# A nanobody against an AraC/XylS-type helix-turn-helix protein

How do you cover a greasy patch without stranding the polar groups beside it? Our site offers nonpolar side chains on a helix, next to a strand whose backbone can make hydrogen bonds, and a binder has to accommodate both. The target is an AraC/XylS-type helix-turn-helix domain-containing protein from Bacilli. Every structure and outcome here is a model's prediction, untested by experiment.

Here is the target: MLNKMNEVMHYIENHLIDNLDLDKKVPQITGESLSQFKKIFLFISNITLLEYIRKRRLTLAAYDLRERRMKVIDVAIKYRYSSPDSFTKAFYNFHQVTPSMVYEQNIQIKSFAPIFFKQQ

And here is the starting nanobody: QVQLQESGGGLVQAGGSLRLSCTASGRTKSINAMGWFRQAPGKDREFVAAIIFGESLPDNAGSVKGRFTISRDNAKNTVYLQMNSLKPEDTAVYYCAARPLSGYGPSHVTIYWGQGTQVTVSS

Modelled complex:
């Protein structure tokens, strides 16, 4: 069970800026429906799969701004936001700083790490 | 360290009922969710039901919806699985699982497992 879930987590991590075809990929990898996978994920991780993906994307967006010196508009496009304003709002809600502040200053950002599962 | 002890398994006729119990001991203050999984012979472990401590509603697998109910006794660090209208296909080893409290974004998540209790439903 957990090894197959980790294959899904690797797929998500490698395709964060792509269209995630989870309805197809989750059954292909695990033999479980996406609905069933979401229930197991929420139980194990204490976070919904949608919120997990959102936090991962916003974490990488902050690294793109600060470390790769990508401009705010280019990062918003990369992570598929409909506008720079919608990106800025989502980014601020997560990081408690604006994308412009991160780009222009070496500011501390939130880092939400990838989740992988191990049996205890 | 958390230890989980299941009880309440056994042999029951189809249509019957069983109540499984799982009691957590050890460093239980960190536990914020408990649930049940099952493994039939030759199959992978399958989610059955879970309860996230606090305000969350119980969550059940579609295959057992309406037949199984999970509940919790906070004072005893115990969760129960009430299994009604049992079918032969419910025959499996039932495992208790507990998840420790972790903040948003742990890089690795640890799940504690019980030893399992056998449920056998005869036709």

Numbering runs sequentially along each chain, without an antibody scheme. Initially, the binder's Ala33, Phe37, Ala50 and Ala97 gather around the target's Phe43, while its third binding loop, CDR3, reaches the target strand from Phe116 to Gln119. Each round makes substitutions in the baseline, our best design so far.

## The loops around the helix

Round one changes Gly54 to Asp and Gly105 to Ser. Gly54, in CDR2, has no lasting contact, and Gly105, in CDR3, grazes the target's Ala113. The pair is predicted to stabilize binding and enters the baseline. Asp54 only brushes the target's Asn46, and Ser105 makes no steady contact. Elsewhere, the binder's Ile52, Leu57 and Pro58 gain packing on target Phe43, Asn46 and Thr48, while two hydrogen bonds to the target backbone disappear. Any benefit seems indirect, perhaps through loop shape.

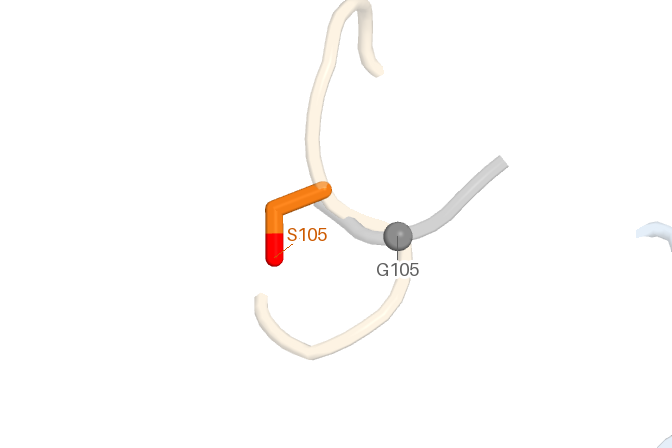
Gly105 to Ser, with the old binder laid onto the new pose, the old side chain gray and the new one orange; target residues, blue in these close-ups, are too distant to be drawn. Dashes in these pictures mark polar contacts in a single prediction; the text follows the consensus of the predictions, so the two can differ.

Round two changes Gly35 to Thr, Leu101 to Asp and Ser107 to Arg. The old residues lightly touch the target's Phe43, Asn46 and Pro114 to Phe116, respectively. With these included, we expect the binder to fall far below the baseline. The model finds no convincing placement, so we have no contacts to interpret. Added bulk or charge could be responsible.

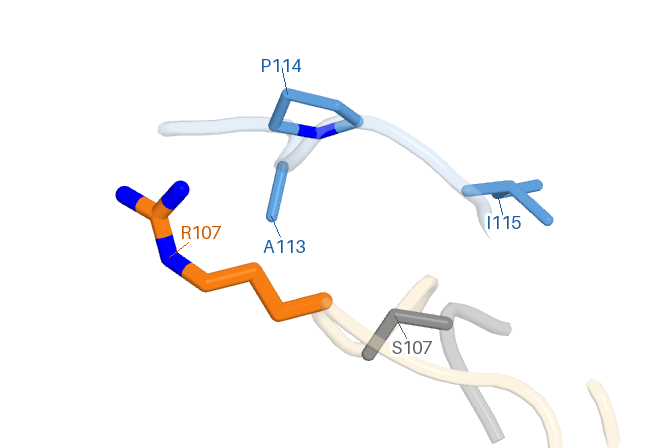
Ser107 to Arg, with target Ala113, Pro114 and Ile115.

Round three changes Ala97 to Phe, Thr110 to Ser and Ile111 to Tyr. Ala97 rests on the target's Phe43, Thr110 has no stable partner, and Ile111 skims target Phe43 and Ile44. Against the baseline, predicted binding is far worse. The binder shifts. Tyr111 packs on target Ile44 and Phe117 and hydrogen-bonds to the Ile44 backbone, but binder positions 33, 37 and 97 lose their packing on Phe43. A ring at 97 may crowd out the target's own ring.

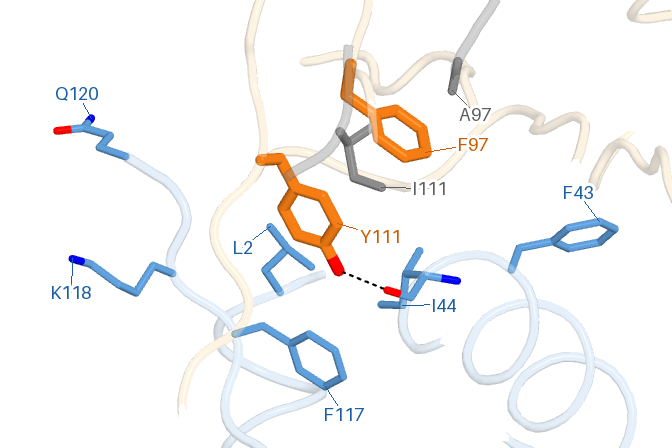
Ile111 to Tyr and Ala97 to Phe, with target residues including Phe43, Ile44 and Phe117.

Round four changes Ala33 to Ile, Arg99 to Ile and Ser107 to Trp. Ala33 lies against the target's Phe43, and Ser107 grazes the target around Ile115. Arg99 packs on target Phe43, Ile44 and Asn46, hydrogen-bonding to Asn46 and the Phe43 backbone. The computed verdict is strongly destabilizing, and no reliable pose emerges. Isoleucine cannot supply arginine's side-chain hydrogen bonds, although the extra bulk at 33 or 107 is equally suspect.

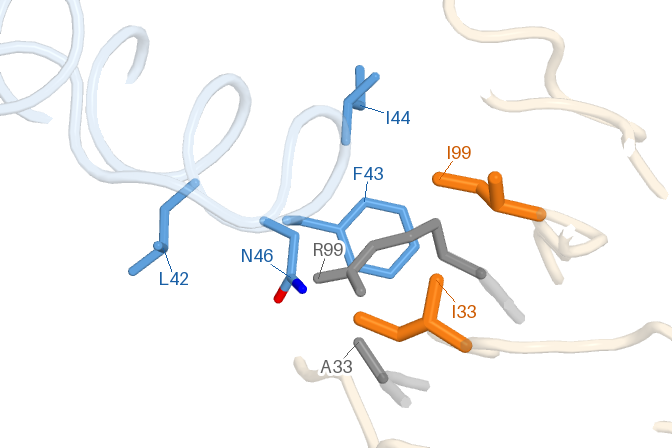
Arg99 to Ile and Ala33 to Ile, with target Leu42, Phe43, Ile44 and Asn46.

## CDR3 along the target strand

Round five changes Leu57 to Asp, Val109 to Tyr and Ile111 to Val. Leu57 covers the target's Leu42 and Asn46, Val109 sits on its Ile44 and Phe117, and Ile111 brushes its Phe43 and Ile44. Carrying these, the binder is expected to trail the baseline badly. Tyr109 packs on target Ser45, Ile115 and Phe117 and bonds to the Lys118 backbone, and Val111 meets Ile44. But the binder's Asp57, Ile52 and Pro58 lose their hold, so CDR2's loss may outweigh CDR3's gain.

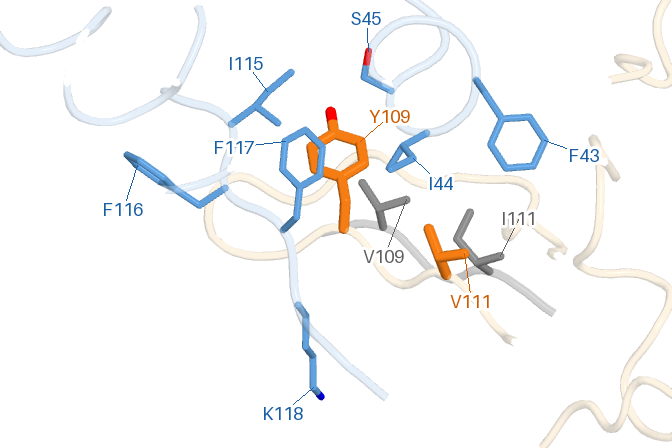
Val109 to Tyr and Ile111 to Val, with target residues including Ile44, Ser45, Ile115 and Phe117.

Round six changes Ile52 to Leu, Pro106 to Phe and Val109 to Ile. The originals pack on the target's Leu42 and Phe43, Phe112 and Ile115, and Ile44 and Phe117, respectively. Modelled binding comes out far worse than the baseline's. Ile109 makes backbone hydrogen bonds with target Phe116 and Lys118, but Leu52 loses contact and Phe106 only skims the surface. Ile52's shape or Pro106's rigidity may matter; this round cannot separate them.

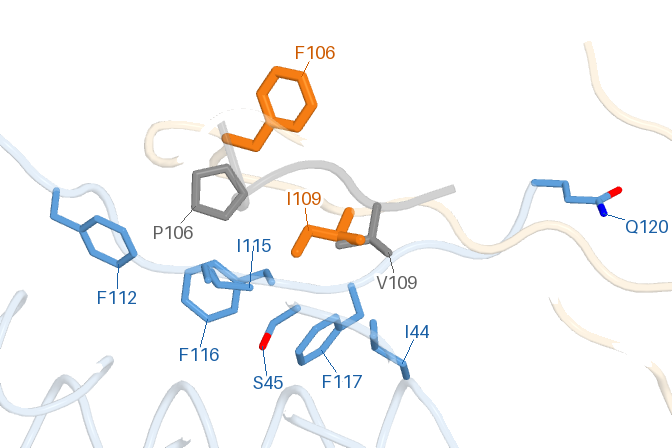
Val109 to Ile and Pro106 to Phe, with target residues including Phe112, Ile115 and Phe117.

Round seven changes Ser102 to Leu, Ser107 to Gly and His108 to Leu. Ser102 has no steady partner, Ser107 grazes the target's Pro114 to Phe116, and His108 leans on its Lys118. The prediction is stabilizing, and all three join the baseline. Leu102 packs on target Ser45, Gly107 restores a backbone hydrogen bond to Phe116 lost in round one, and Leu108 spreads over Phe116, Phe117 and Lys118. The binder's Tyr104 also gains target Phe94 and Lys110, though CDR2 loses some packing. Plausibly, glycine lets the backbones approach while leucine covers the strand's nonpolar surface.

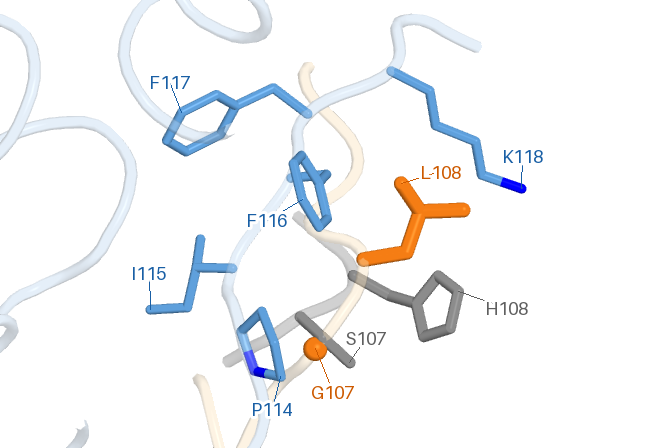
His108 to Leu and Ser107 to Gly, with the target segment from Pro114 to Lys118.

Round eight changes Ala33 to Ile, Gly107 to Gln and Val109 to Thr. Ala33 touches the target's Phe43, Gly107 pairs with its Phe116 backbone, and Val109 pairs with Phe116 and Lys118 while packing on Phe117. With this trio, the binder should greatly underperform the baseline, according to the model. No dependable pose is found. Threonine brings a hydroxyl into nonpolar surroundings, and the other two add bulk; any of them could be the cause.

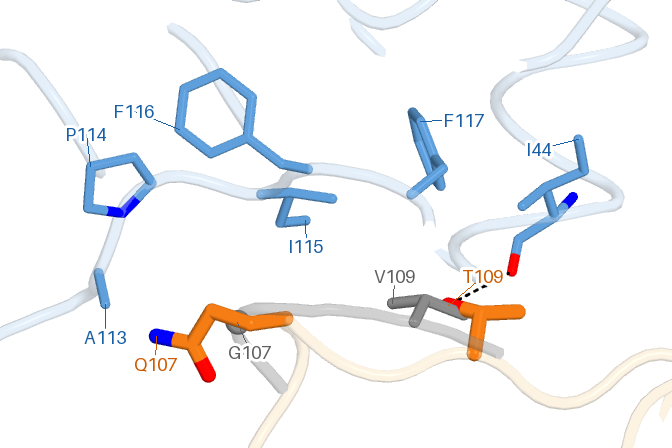
Val109 to Thr and Gly107 to Gln, with target residues including Ile44, Phe116 and Phe117.

## The helix face and the strand's flanks

Round nine changes Met34 to Ala, Leu57 to Phe and Ala97 to Tyr. Met34 just reaches the target's Phe43, Ala97 packs against it, and Leu57 now has no lasting contact. Beside the baseline, predicted binding is worse. Ala34 and Phe57 hold no contacts, Tyr97 meets target Ile44 instead of Phe43, and the binder's Phe37 loses Phe43 too. That echoes round three and suggests that 97 should stay small.

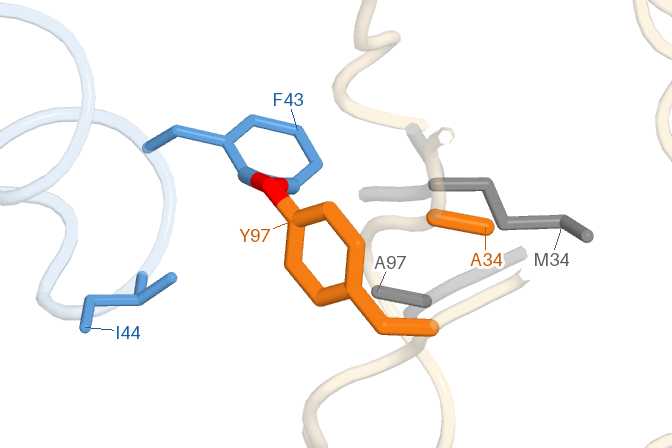
Ala97 to Tyr and Met34 to Ala, with target Phe43 and Ile44.

Round ten changes Leu57 to Phe, Leu108 to Phe and Tyr112 to Ser. Leu57 is out of steady contact, Leu108 spans the target's Phe116 to Lys118, and Tyr112 rests on its Gln120. The set is computed to be destabilizing. Phe57 still finds no partner, Phe108 misses target Phe117, and Ser112 trades packing on Gln120 for a hydrogen bond. The binder's Thr110 and Ile111 also lose contacts, so the loop may sit less snugly.

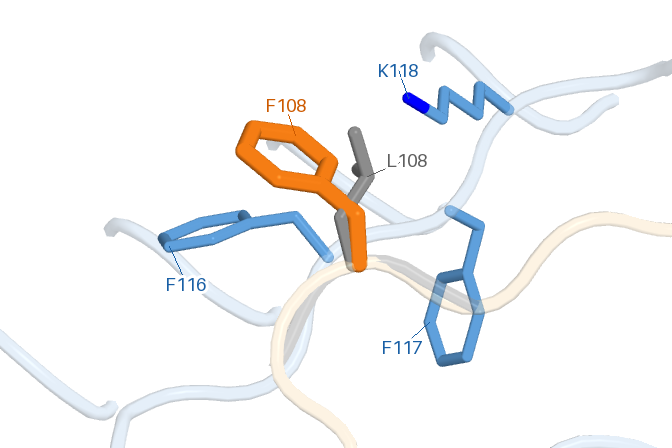
Leu108 to Phe, with target Phe116, Phe117 and Lys118.

Round eleven changes Ala33 to Val and Val109 to Pro. Ala33 sits on the target's Phe43, and Val109 packs on its Phe117 and pairs with the strand. With both present, we predict binding far below the baseline. The model cannot place the binder with confidence. Proline lacks the amide hydrogen that strand pairing uses, and every variant that enlarges Ala33 has lost its pose, though always alongside other substitutions.

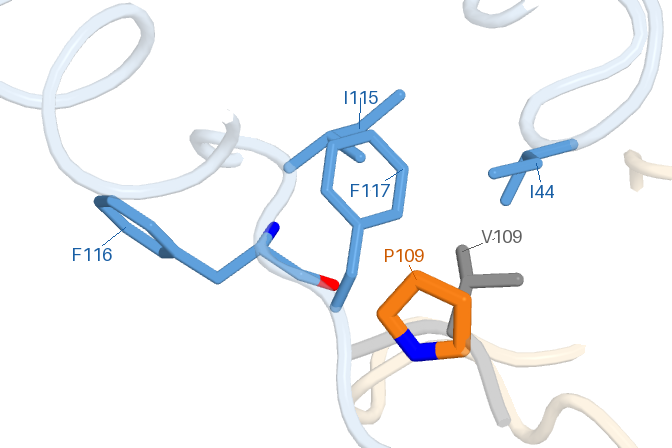
Val109 to Pro, laid onto the earlier design's pose, with target Ile44, Ile115, Phe116 and Phe117.

Round twelve changes Tyr104 to Asp and Thr110 to Tyr. Tyr104 packs on the target's Phe94, Lys110 and Phe112, and Thr110 on its Lys118 and Gln120. Predicted binding is judged worse than the baseline's. Asp104 merely brushes target Phe112, and Tyr110 keeps only Lys118. A short, charged side chain is probably a poor replacement for a ring among phenylalanines.

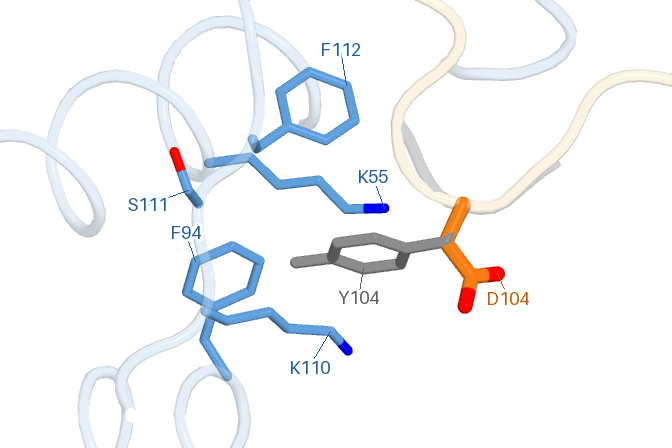
Tyr104 to Asp, with target residues including Phe94, Lys110 and Phe112.

## Between helix and strand, and the surrounding loops

Round thirteen changes only Val109 to Ile. The valine packs on the target's Phe117 and hydrogen-bonds with the backbone of Phe116 and Lys118. The model calls this stabilizing, and it enters the baseline. Ile109 keeps those contacts and adds target Ile44, Ser45 and Ile115. Its extra carbon probably fills space between helix and strand while preserving valine's strand-friendly branching. Round six included this same substitution, so its companions were the likely trouble there.

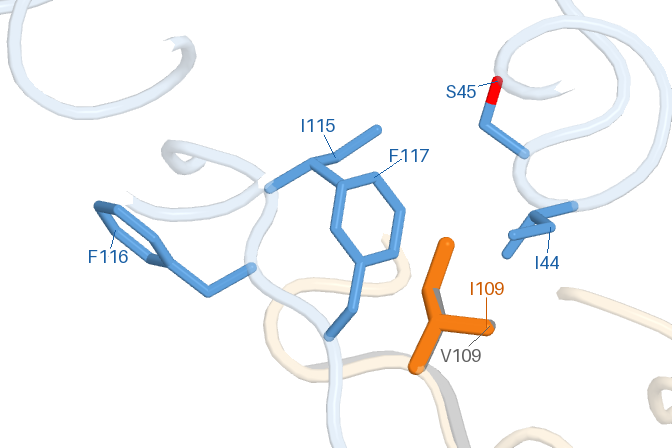
Val109 to Ile, with target Ile44, Ser45, Ile115, Phe116 and Phe117.

Round fourteen changes Leu102 to Trp and Thr110 to His. Leu102 lies on the target's Ser45, and Thr110 on its Lys118 and Gln120. With these aboard, the binder is expected to lag far behind the baseline. Trp102 keeps target Ser45 and adds a hydrogen bond to the Ile44 backbone, but His110 loses Gln120. The binder's Ile111 also loses target Leu2 and its backbone bonds to Lys118 and Gln120. The strand pairing appears to fray, which may cost more than the new bond returns.

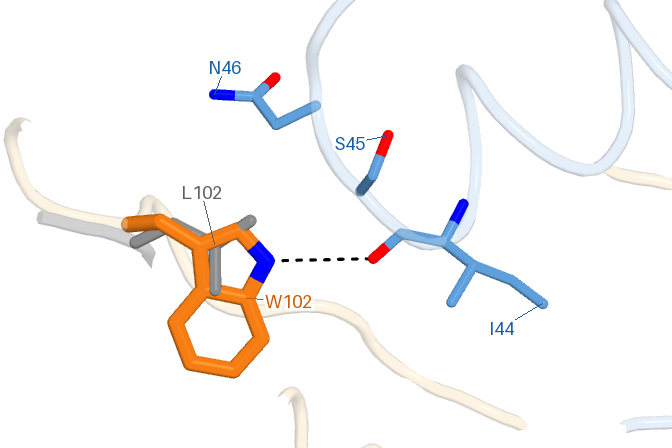
Leu102 to Trp, with target Ile44, Ser45 and Asn46.

Round fifteen changes Asn32 to Gly, Ser56 to Gly and Pro58 to Ala. These CDR1 and CDR2 residues have no steady target contact. Compared with the baseline, predicted binding is better, and all three are kept. The new residues make no lasting contact either. The binder's Ile52 regains target Phe43, while Ile109 loses Ile44. The contacts don't really explain this result.

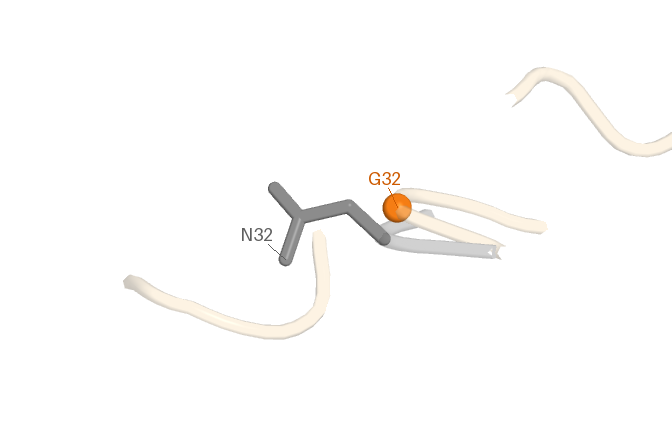
Asn32 to Gly, with no target residue near enough to be drawn.

Round sixteen changes Leu57 to Gly, Arg99 to Tyr and Ile109 to Leu. Leu57 grazes the target's Leu42, Arg99 hydrogen-bonds to its Asn46 and Phe43 backbone, and Ile109 pairs with the strand while packing on target Ser45, Ile115 and Phe117. The prediction is severely destabilizing, with no trustworthy pose. Losing arginine's hydrogen bonds is a plausible cause, as in round four, but leucine's different branching or a looser CDR2 could contribute.

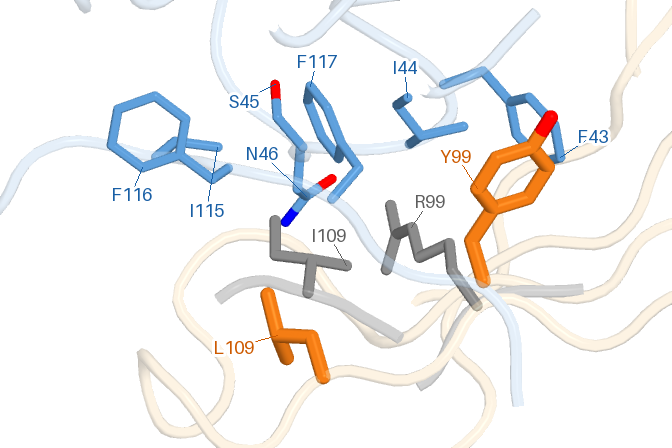
Ile109 to Leu and Arg99 to Tyr, laid onto the earlier design's pose, with target residues including Phe43, Asn46 and Phe117.

## The whole interface

The best design comes from round fifteen and carries the substitutions of rounds one, seven, thirteen and fifteen. It is predicted to bind far better than the starting nanobody, with a confidently modelled interface.

Its sequence is: QVQLQESGGGLVQAGGSLRLSCTASGRTKSIGAMGWFRQAPGKDREFVAAIIFDEGLADNAGSVKGRFTISRDNAKNTVYLQMNSLKPEDTAVYYCAARPLLGYSPGLITIYWGQGTQVTVSS

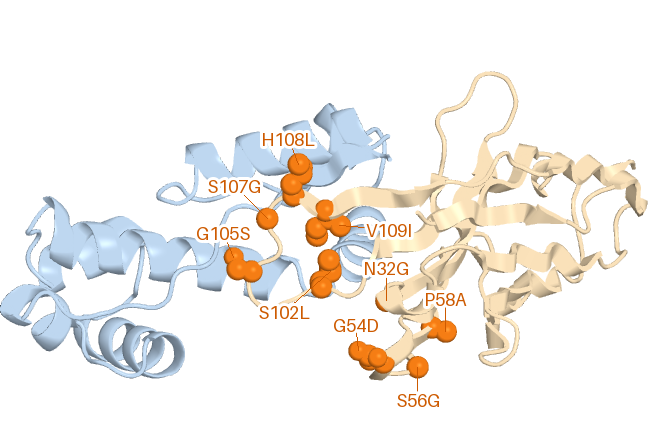
The final complex, with the target pale blue, the binder pale orange and side chains that differ from the start as orange spheres.

So what does this target want? Around its Phe43, the predictions favor a nonpolar cradle: small alanines at binder positions 33, 50 and 97, flanked by Phe37 and Ile52. They favor keeping the binder's Arg99 for hydrogen bonds to target Asn46 and the Phe43 backbone. Nearby, the binder's Phe47 packs on target Lys39 and Ile40, and its Asp59 forms a salt bridge with that lysine.

Along the target strand, they favor backbone pairing through the binder's Gly107, Ile109 and Ile111, with Leu108 covering the side chains and Thr110 alongside. Leu102 packs on target Ser45, while Tyr104 and Pro106 meet target Phe112. Only isoleucine at 109 has been tested alone, so the other preferences are less certain.

The predictions argue against enlarging binder positions 33 or 97, putting long or bulky side chains at 107, replacing Arg99, shrinking Tyr104 to an acid, or breaking the strand with proline. Above all, they favor added nonpolar packing that leaves both the Phe43 cradle and the backbone pairing intact.